An isoleucine on one of the target's helices offers a branched, nonpolar knob, and both helices of a 64-residue minibinder lean against it. The target sequence comes from the UDP-N-acetyl-D-glucosamine 6-dehydrogenase of Candidatus Venteria ishoeyi. All structures and outcomes here are computed, not measured.

Target sequence: MVGGHCIGVDPYYLIDKAQRVGYVADLLGAGRLINESMGDFIAHRAIDQLVRSGCIISESRITILGLSFKENVPDLRNTRVVDIIQALQQQGVTVQIHDPHVDTEEARIEHQLELCAETALKPADCVILAVTHQFYLEKGWDWILQLLDKQRGVVMDVKGALPREEKPDSILLWRL

Starting binder: GDEEFLYAIYKLARLVEDKIESIKNHKEITKKYLKLADAFLSGKYNEESTKEAKELIKEVEKIQ

The two are predicted to dock like this:
């Protein structure tokens, strides 16, 4: 009988070695893997806030502020905001998407998403500040209130960019 | 609970990404973060993991 021996490479050997010599790659890699589930997490938290507020999800509207990959750029490549949108749509809520930097046609072609002009936004039950463009920060709480039905509702300030001390009393604020 | 760890690790991931150029020089912070990331990815996290994540958030917030 041919002698048996361990000829396989332990699949974790390469992972351990890379972690010891490539801290930047390990940090970015770990962050990417964690971020893969973050959009679904945010979407479920938004839904939970709406349910606790007495909203009927199939009759609810959520406005997403920001679609680009990062702040103040029009780039849609690798944006994780689409994960939030997809998870919300799967729950049956109506989603409106606004981004002052992103080209409407590019959003339609690249992600099959329709951007909504500011003037076409209908009052929502929840606003998610997904990308903290300077455009949004300069408009502040007063403008966000105008996006909410009867100037009350849920605000998901994902990056905690809105000044908490200036939050209107009618807002239920969620932050990561 | 388990939810508190998720809040902490998602916040930590954002902070680390925002400060990646500064954190890459902090060997101990890097080790702590990667340990917590492994706990998250393996599903093997508990109340101690949450406490560690919250403490690391405070450390990372002090970094410019």
């Amino acid at each position: 009988m041919v002698g048996g021996h361990c000829i396989g490479v332990d699949p974790y050997y390469l992972i351990d070695k890379a972690q010891r010599v490539g801290y930047v790659a390990d940090l970015l890699g770990a962050g990417r893997l964690i971020n893969e589930s973050m959009g679904d997490f945010i979407a479920h938290r938004a839904i939970d806030q709406l349910v606790r507020s007495g909203c009927i999800i199939s009759e609810s509207r959520i406005t997403i502020l920001g679609l680009s990959f990062k702040e103040n750029v029009p780039d849609l490549r690798n944006t994780r905001v689409v994960d939030i949108i997809q998870a919300l749509q799967q729950q049956g809520v109506t989603v409106q998407i606004h981004d002052p930097h992103v080209d409407t046609e590019e959003a339609r072609i690249e992600h099959q998403l329709e951007l909504c002009a500011e003037t076409a936004l209908k009052p929502a039950d929840c606003v998610i500040l997904a990308v903290t463009h300077q455009f949004y920060l300069e408009k502040g709480w007063d403008w966000i209130l105008q996006l909410l039905d009867k100037q009350r509702g849920v605000v998901m300030d994902v990056k905690g960019a809105l000044p908490r001390e200036e939050k209107p009393d009618s807002i239920l604020l969620w932050r990561l | 609970g388990d939810e508190e760890f998720l809040y902490a690790i998602y916040k930590l991931a954002r902070l680390v990404e925002d400060k990646i150029e500064s954190i890459k020089n902090h060997k101990e912070i890097t080790k702590k973060y990667l340990k917590l990331a492994d706990a998250f990815l393996s599903g093997k996290y508990n109340e101690e993991s949450t406490k560690e994540a919250k403490e690391l958030i405070k450390e990372v917030e002090k970094i410019q």

Each round mutates the parent, the best binder so far.

## Round 1: K24M

Binder K24, in the first helix, rests against target V24. The predicted outcome of K24M is a loss of binding, so lysine stays. Methionine still meets V24, but binder Y7 leaves target R45 and binder K11 leaves target L176. The local contacts do not explain these distant changes.

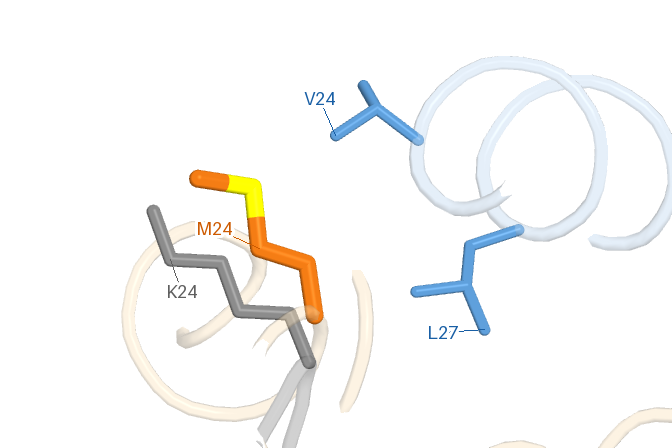
K24M beside target V24 and L27, with the old side chain gray, the new one orange and target residues blue. These views use one predicted model apiece and draw its polar contacts as dashes; the description keeps to bonds found in a majority of the models.

## Round 2: Y10W, D18E, K24E, T30S

Binder Y10 lies across target I34, S37, M38, F41 and L176, hydrogen-bonding to S37. Binder D18 has no steady partner, K24 touches target V24, and T30 touches target Y23 and L27. With these mutations, the binder is predicted to grip better, and it becomes the parent.

The pose shifts. W10 reaches target M38, I42, R80, I84, V158 and L176, with a hydrogen bond to N35 and a backbone hydrogen bond to R80. E18 and E24 form salt bridges with target K70 and R20 respectively, while S30 only grazes target L27. The larger ring and new charge pairs plausibly help, but their contributions cannot be separated.

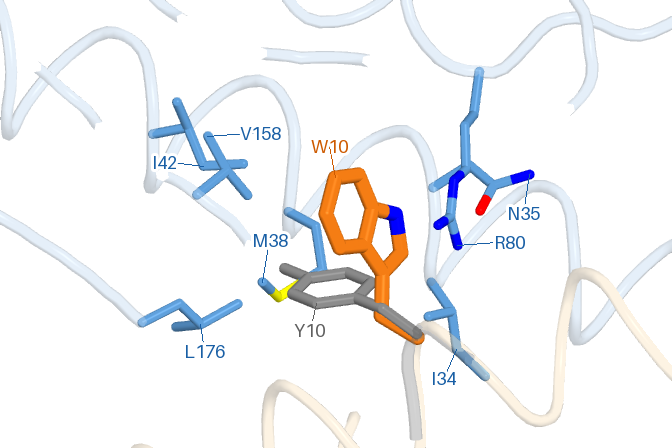
Y10W among target N35, M38, I42, R80 and V158, with the old binder laid onto the new pose.

## Round 3: L6W, Y7T, W10Q, L41F

Binder L6 touches target M38, F41 and L176, and Y7 touches target K159 and L176. Binder W10 occupies its pocket, while L41 meets target L33. The computed effect on binding is strongly negative, and the parent stands. No reliable pose emerges. Losing two aromatic rings while enlarging two leucines may spoil the fit.

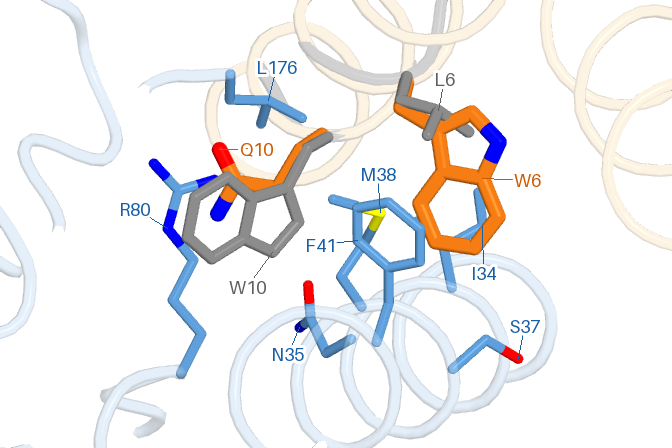
W10Q and L6W near target M38, F41, R80 and L176, with the variant laid onto the parent's pose.

## Round 4: E3Q

Binder E3 lies against L176, the last residue of the target chain. Once E3Q is in the sequence, predicted affinity is higher, and the mutation is kept. Q3 retains that contact and hydrogen-bonds to the backbone of target R175, while binder S30 settles onto target L27. An amide can donate a hydrogen bond where a carboxylate cannot, which probably explains the gain.

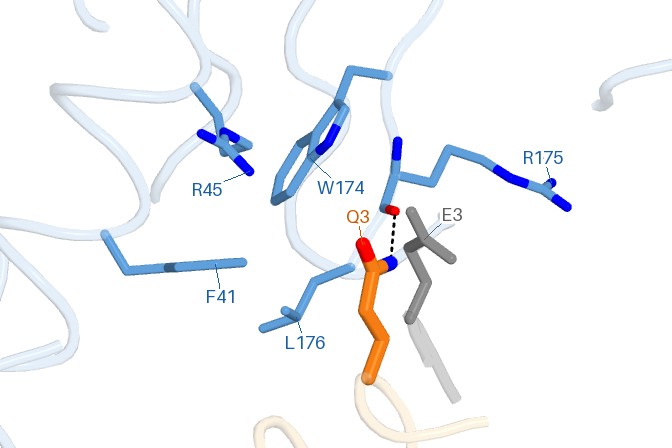
E3Q beside target W174, R175 and L176.

## Round 5: L6Y, W10E, E18R, F40Y

Binder L6 and W10 share target M38 and L176. Binder E18 touches target F69 and pairs with K70, and binder F40 covers target I34, S37 and M38. In the model, this set seems highly unfavorable to binding, and it is dropped. The binder cannot be placed with confidence. A carboxylate in a mostly nonpolar pocket and an arginine facing a lysine are both plausible causes.

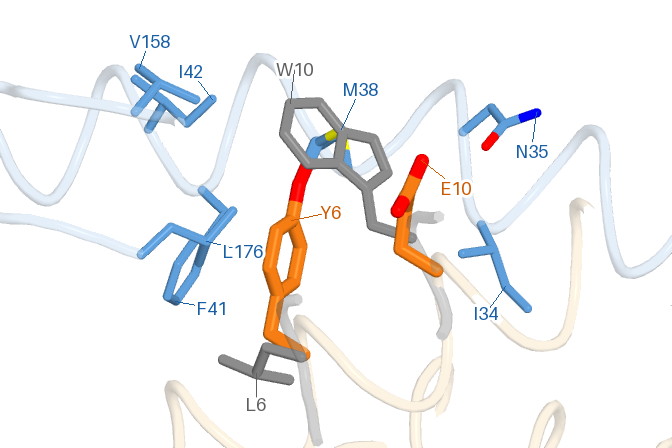
W10E and L6Y with target M38, F41, I42 and V158.

## Round 6: Q3E, W10Y, E18D, S30T

These reversions alter binder Q3, bonded to target R175; W10, in the pocket; E18, paired with target K70; and S30, against target Y23 and L27. All told, the variant is predicted to bind far more weakly, so the parent remains.

The pose shifts, Y10 returns to target S37 and F41, and E3 pairs with target R45. D18 has no stable partner, while T30 keeps the serine's neighbors. Only K24E distinguishes this variant from the start, so it apparently cannot sustain the gains alone.

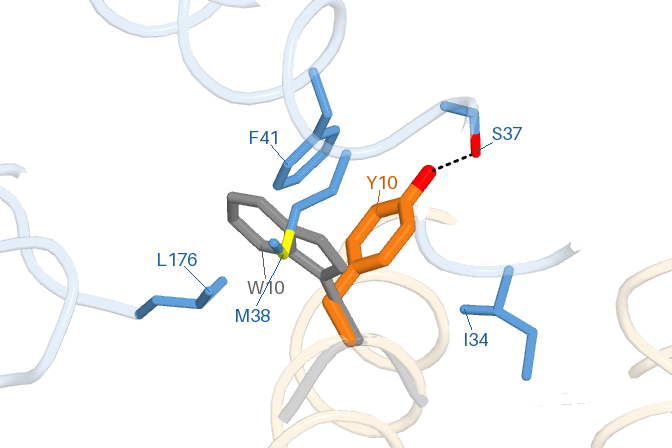
W10Y near target I34, S37, M38 and F41, with the old binder laid onto the new pose.

## Round 7: K27E

Binder K27, in the second helix, leans on target Y23. The predicted outcome is no real change in binding, and lysine is retained. Glutamate touches the same ring, suggesting that this contact depends little on charge.

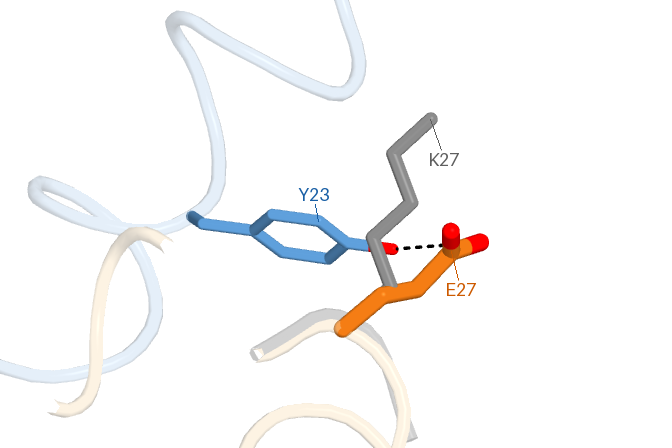
K27E beside target Y23.

## Round 8: L6I, I9P, K11G, L41G

Binder L6 contacts target M38, F41 and L176. Binder I9 and L41 meet target I34 and L33 respectively, and K11 brushes target R80. With these mutations, the modelled binder grips far worse, and none is kept. There is no dependable pose to inspect, but proline and glycine both tend to destabilize helices, so the fold itself may suffer.

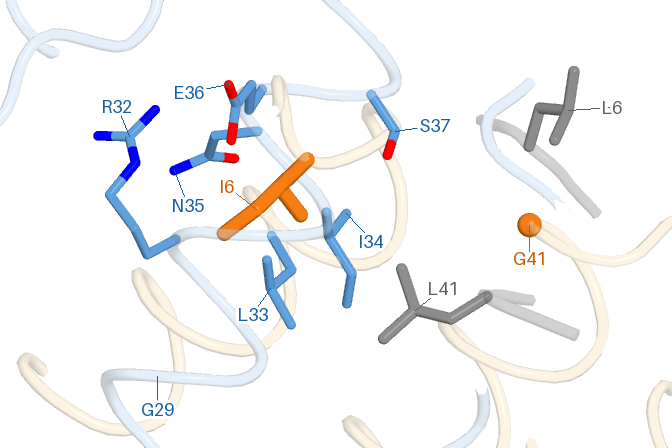
L6I and L41G near target L33, I34 and S37, with the variant laid onto the parent's pose.

## Round 9: V16F

Binder V16, in the first helix, just reaches target L27. The predicted effect of V16F on binding is strongly negative, and valine stays. Phenylalanine makes fuller contact with L27, but the pose moves. Binder W10 loses target I42 and its backbone bond to R80, and binder R14 loses target F69. Extra bulk here seems to pry more valuable contacts apart.

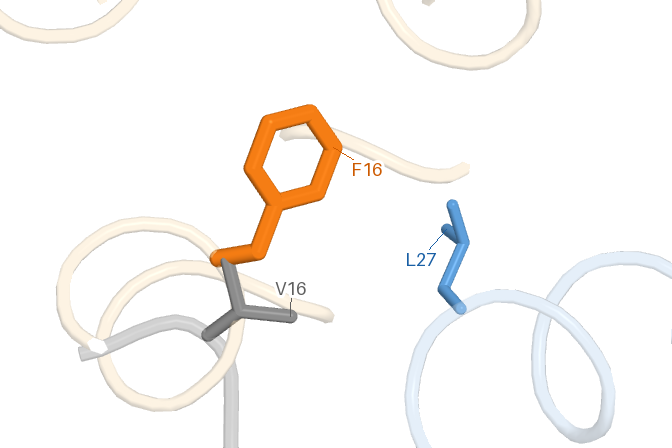
V16F beside target L27.

## Round 10: R14Q

Binder R14, in the first helix, touches target F69 and R80, bringing two positive charges close together. Once R14Q is in place, affinity is expected to be higher, and this variant becomes the parent. Q14 keeps both neighbors and hydrogen-bonds to the backbone of F69, a residue that binder E17 now touches too. Relief of repulsion and the new bond probably both contribute.

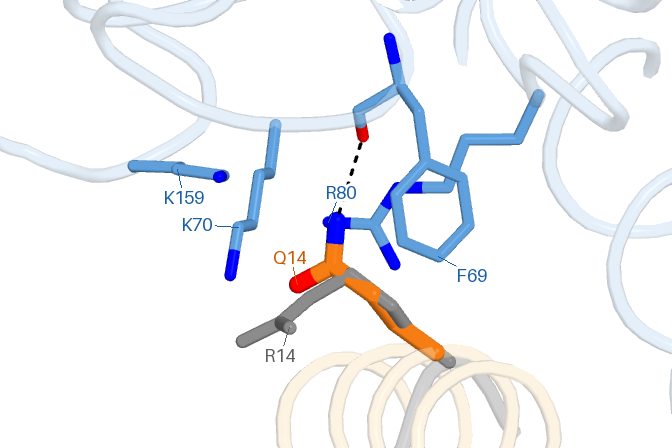
R14Q among target F69, K70, R80 and K159.

## Round 11: Q14N, V16Q, L34F, L41F

Binder Q14 spans target F69 and R80, and V16 meets target L27. On the binder's second helix, L34 touches target Y23, D26 and L27, and L41 touches target L33. The combination appears very unfavorable to predicted binding and is set aside.

The shorter N14 loses target F69. Q16 bonds to the backbone of target L27, F34 trades target Y23 for A30, and binder F41 adds target I34. W10 gains target N35 but loses its bond to R80, and binder E17 leaves target F69 and N78. The lost loop contacts may outweigh the additions.

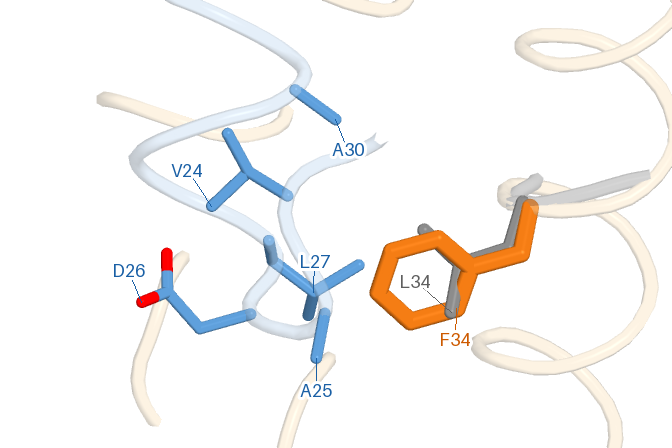
L34F near target D26, L27 and A30, with the old binder laid onto the new pose.

## Round 12: A13N

Binder A13, in the first helix, sits against target I34. All told, the A13N variant binds more weakly in the model, and alanine stays. Asparagine keeps I34 and hydrogen-bonds to target N35 and the G31 backbone, but binder E17 loses target N78. The new bonds may not repay that loss and the cost of burying an amide.

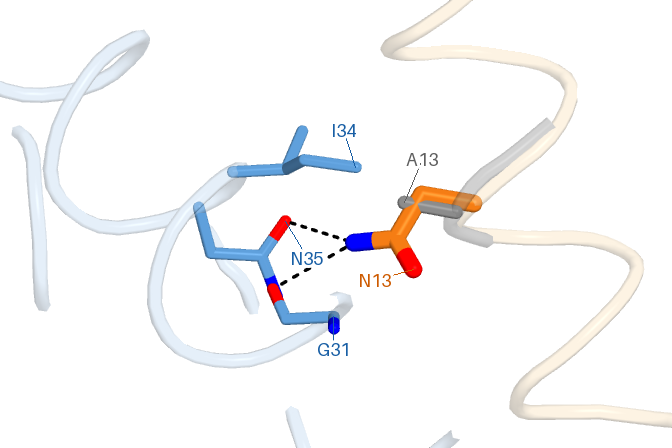
A13N among target G31, I34 and N35.

## Round 13: Q14F, E17L, K27D, F40L

Binder Q14 and E17 hydrogen-bond to target F69 and N78 respectively. Binder K27 touches target Y23, and F40 covers target I34, S37 and M38. The predicted outcome is a large loss of binding, leaving the parent in place.

F14 touches target F69, K70 and R80, and L17 turns to target L28, but neither makes the former hydrogen bond. D27 keeps target Y23, while L40 retains only target I34. Lost polar bonds and thinner packing could each matter.

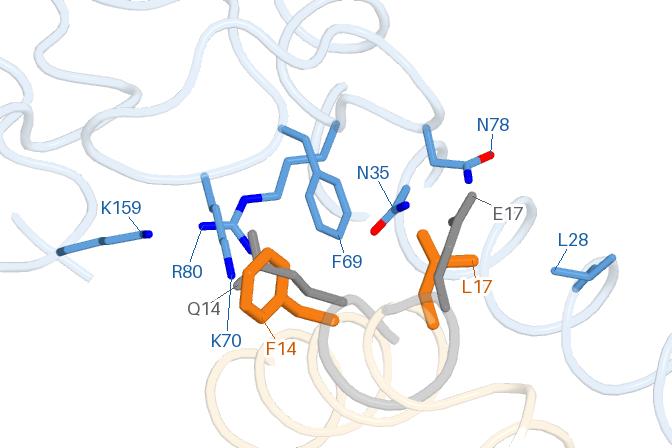
Q14F and E17L among target L28, F69, K70, N78 and R80.

## Round 14: H26I

H26, in the loop between the binder's helices, has no lasting target contact. With H26I, the binder is predicted to grip about the same, so histidine remains. Isoleucine reaches target R20, Y23, V24 and L27, but binder I20 loses target L28 and binder L34 loses target L27. Gains and losses may cancel.

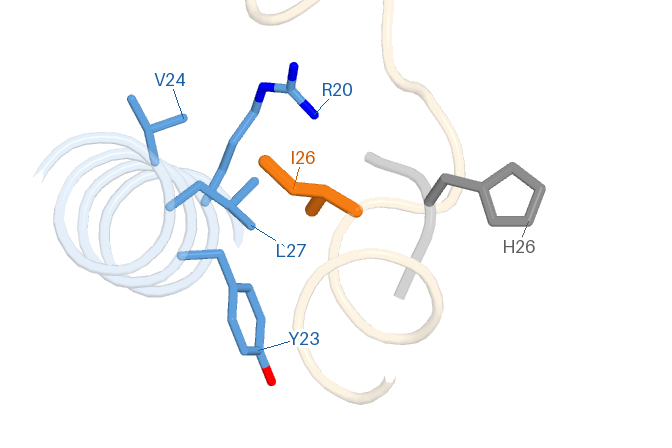
H26I beside target R20, Y23, V24 and L27.

## Round 15: D38E

Binder D38, in the second helix, touches target P11 and L14. The computed effect of D38E on binding is neutral, and it is not adopted. Glutamate makes no consistent contact, which suggests that the aspartate's contacts contribute little.

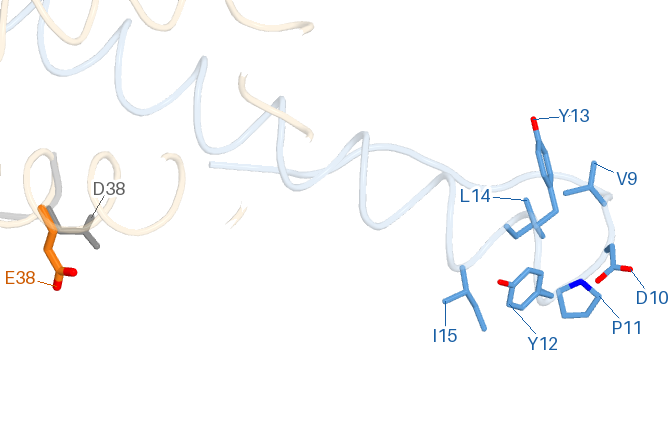
D38E near target P11 and L14.

## Round 16: F40Y

Binder F40 lies over target I34, S37 and M38. Once F40Y is in the sequence, predicted affinity is essentially unchanged, and phenylalanine stays. Tyrosine preserves the packing and adds a hydrogen bond to S37, perhaps merely replacing one to water.

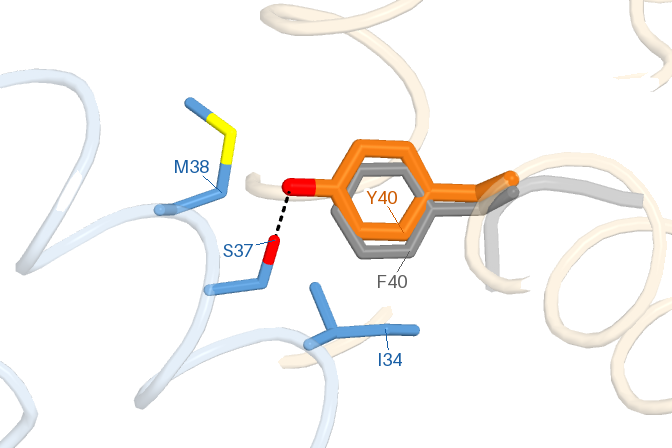
F40Y beside target I34, S37 and M38.

## Round 17: Q3V, L6V, I20V, D38M

Binder Q3 bonds to target R175, L6 touches target M38 and F41, I20 meets target L27 and L28, and D38 meets target P11 and L14. These mutations seem strongly unfavorable to modelled binding and are discarded.

V6, V20 and binder M38 add target L176, V24 and V9 respectively. However, V3 loses the R175 bond, binder Y7 leaves target K159, and W10 loses target I42 and its bond to R80. The added nonpolar contacts apparently cannot compensate, though no single mutation can be blamed.

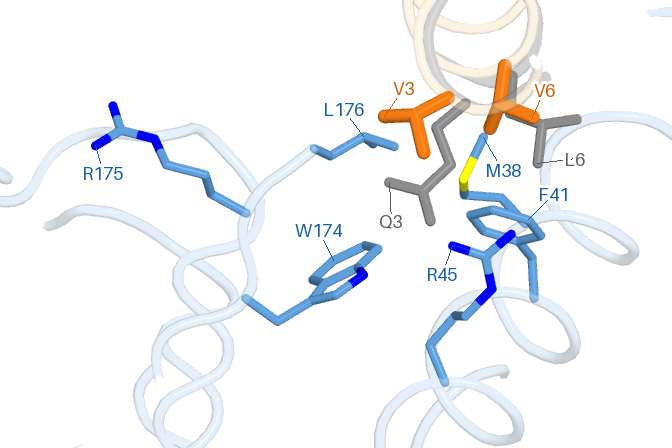
L6V and Q3V near target M38, F41, R175 and L176.

## The resulting interface

The best design is the round 10 variant, which carries E3Q, Y10W, R14Q, D18E, K24E and T30S. It has a confidently modelled interface and is predicted to bind far better than the start.

Final binder: GDQEFLYAIWKLAQLVEEKIESIENHKEISKKYLKLADAFLSGKYNEESTKEAKELIKEVEKIQ

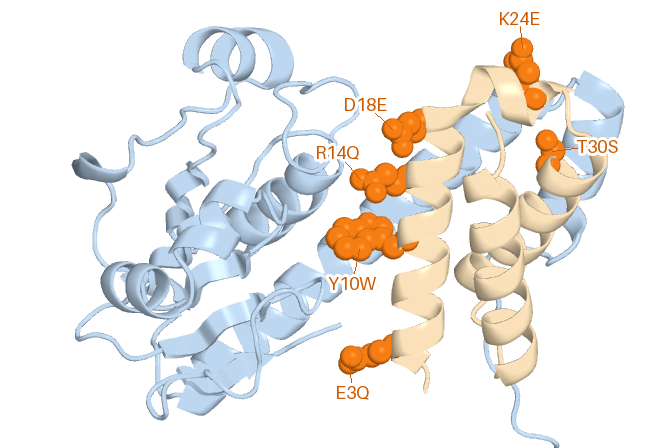
The final complex, with the target pale blue, the binder pale orange and side chains that differ from the start as orange spheres.

The predictions favor tryptophan at binder position 10, seated among target M38, I42, R80, V158 and L176. Every variant that replaces it fares much worse, although it is never changed alone. Around it, they favor polar side chains matched to the target's loops. Neutral amides at binder positions 3 and 14, bonding to the backbones of target R175 and F69, have the clearest support. Glutamates at 17 and 18 engage target N78 and K70, but are not tested singly.

Along the target's helices, the favored surface is largely nonpolar. Binder I9, A13, Y33 and F40 surround target I34, binder L6 covers target M38 and F41, and binder V16, I20 and L34 meet target L27. Binder positions 26, 27, 38 and 40 tolerate the single mutations tried.

The predictions argue against extra bulk at binder positions 13 and 16, methionine at 24, a positive charge beside target R80 and, less directly, proline or glycine within the helices. Above all, they disfavor new contacts made at the expense of the tryptophan's seat or the bonds to the target's loops.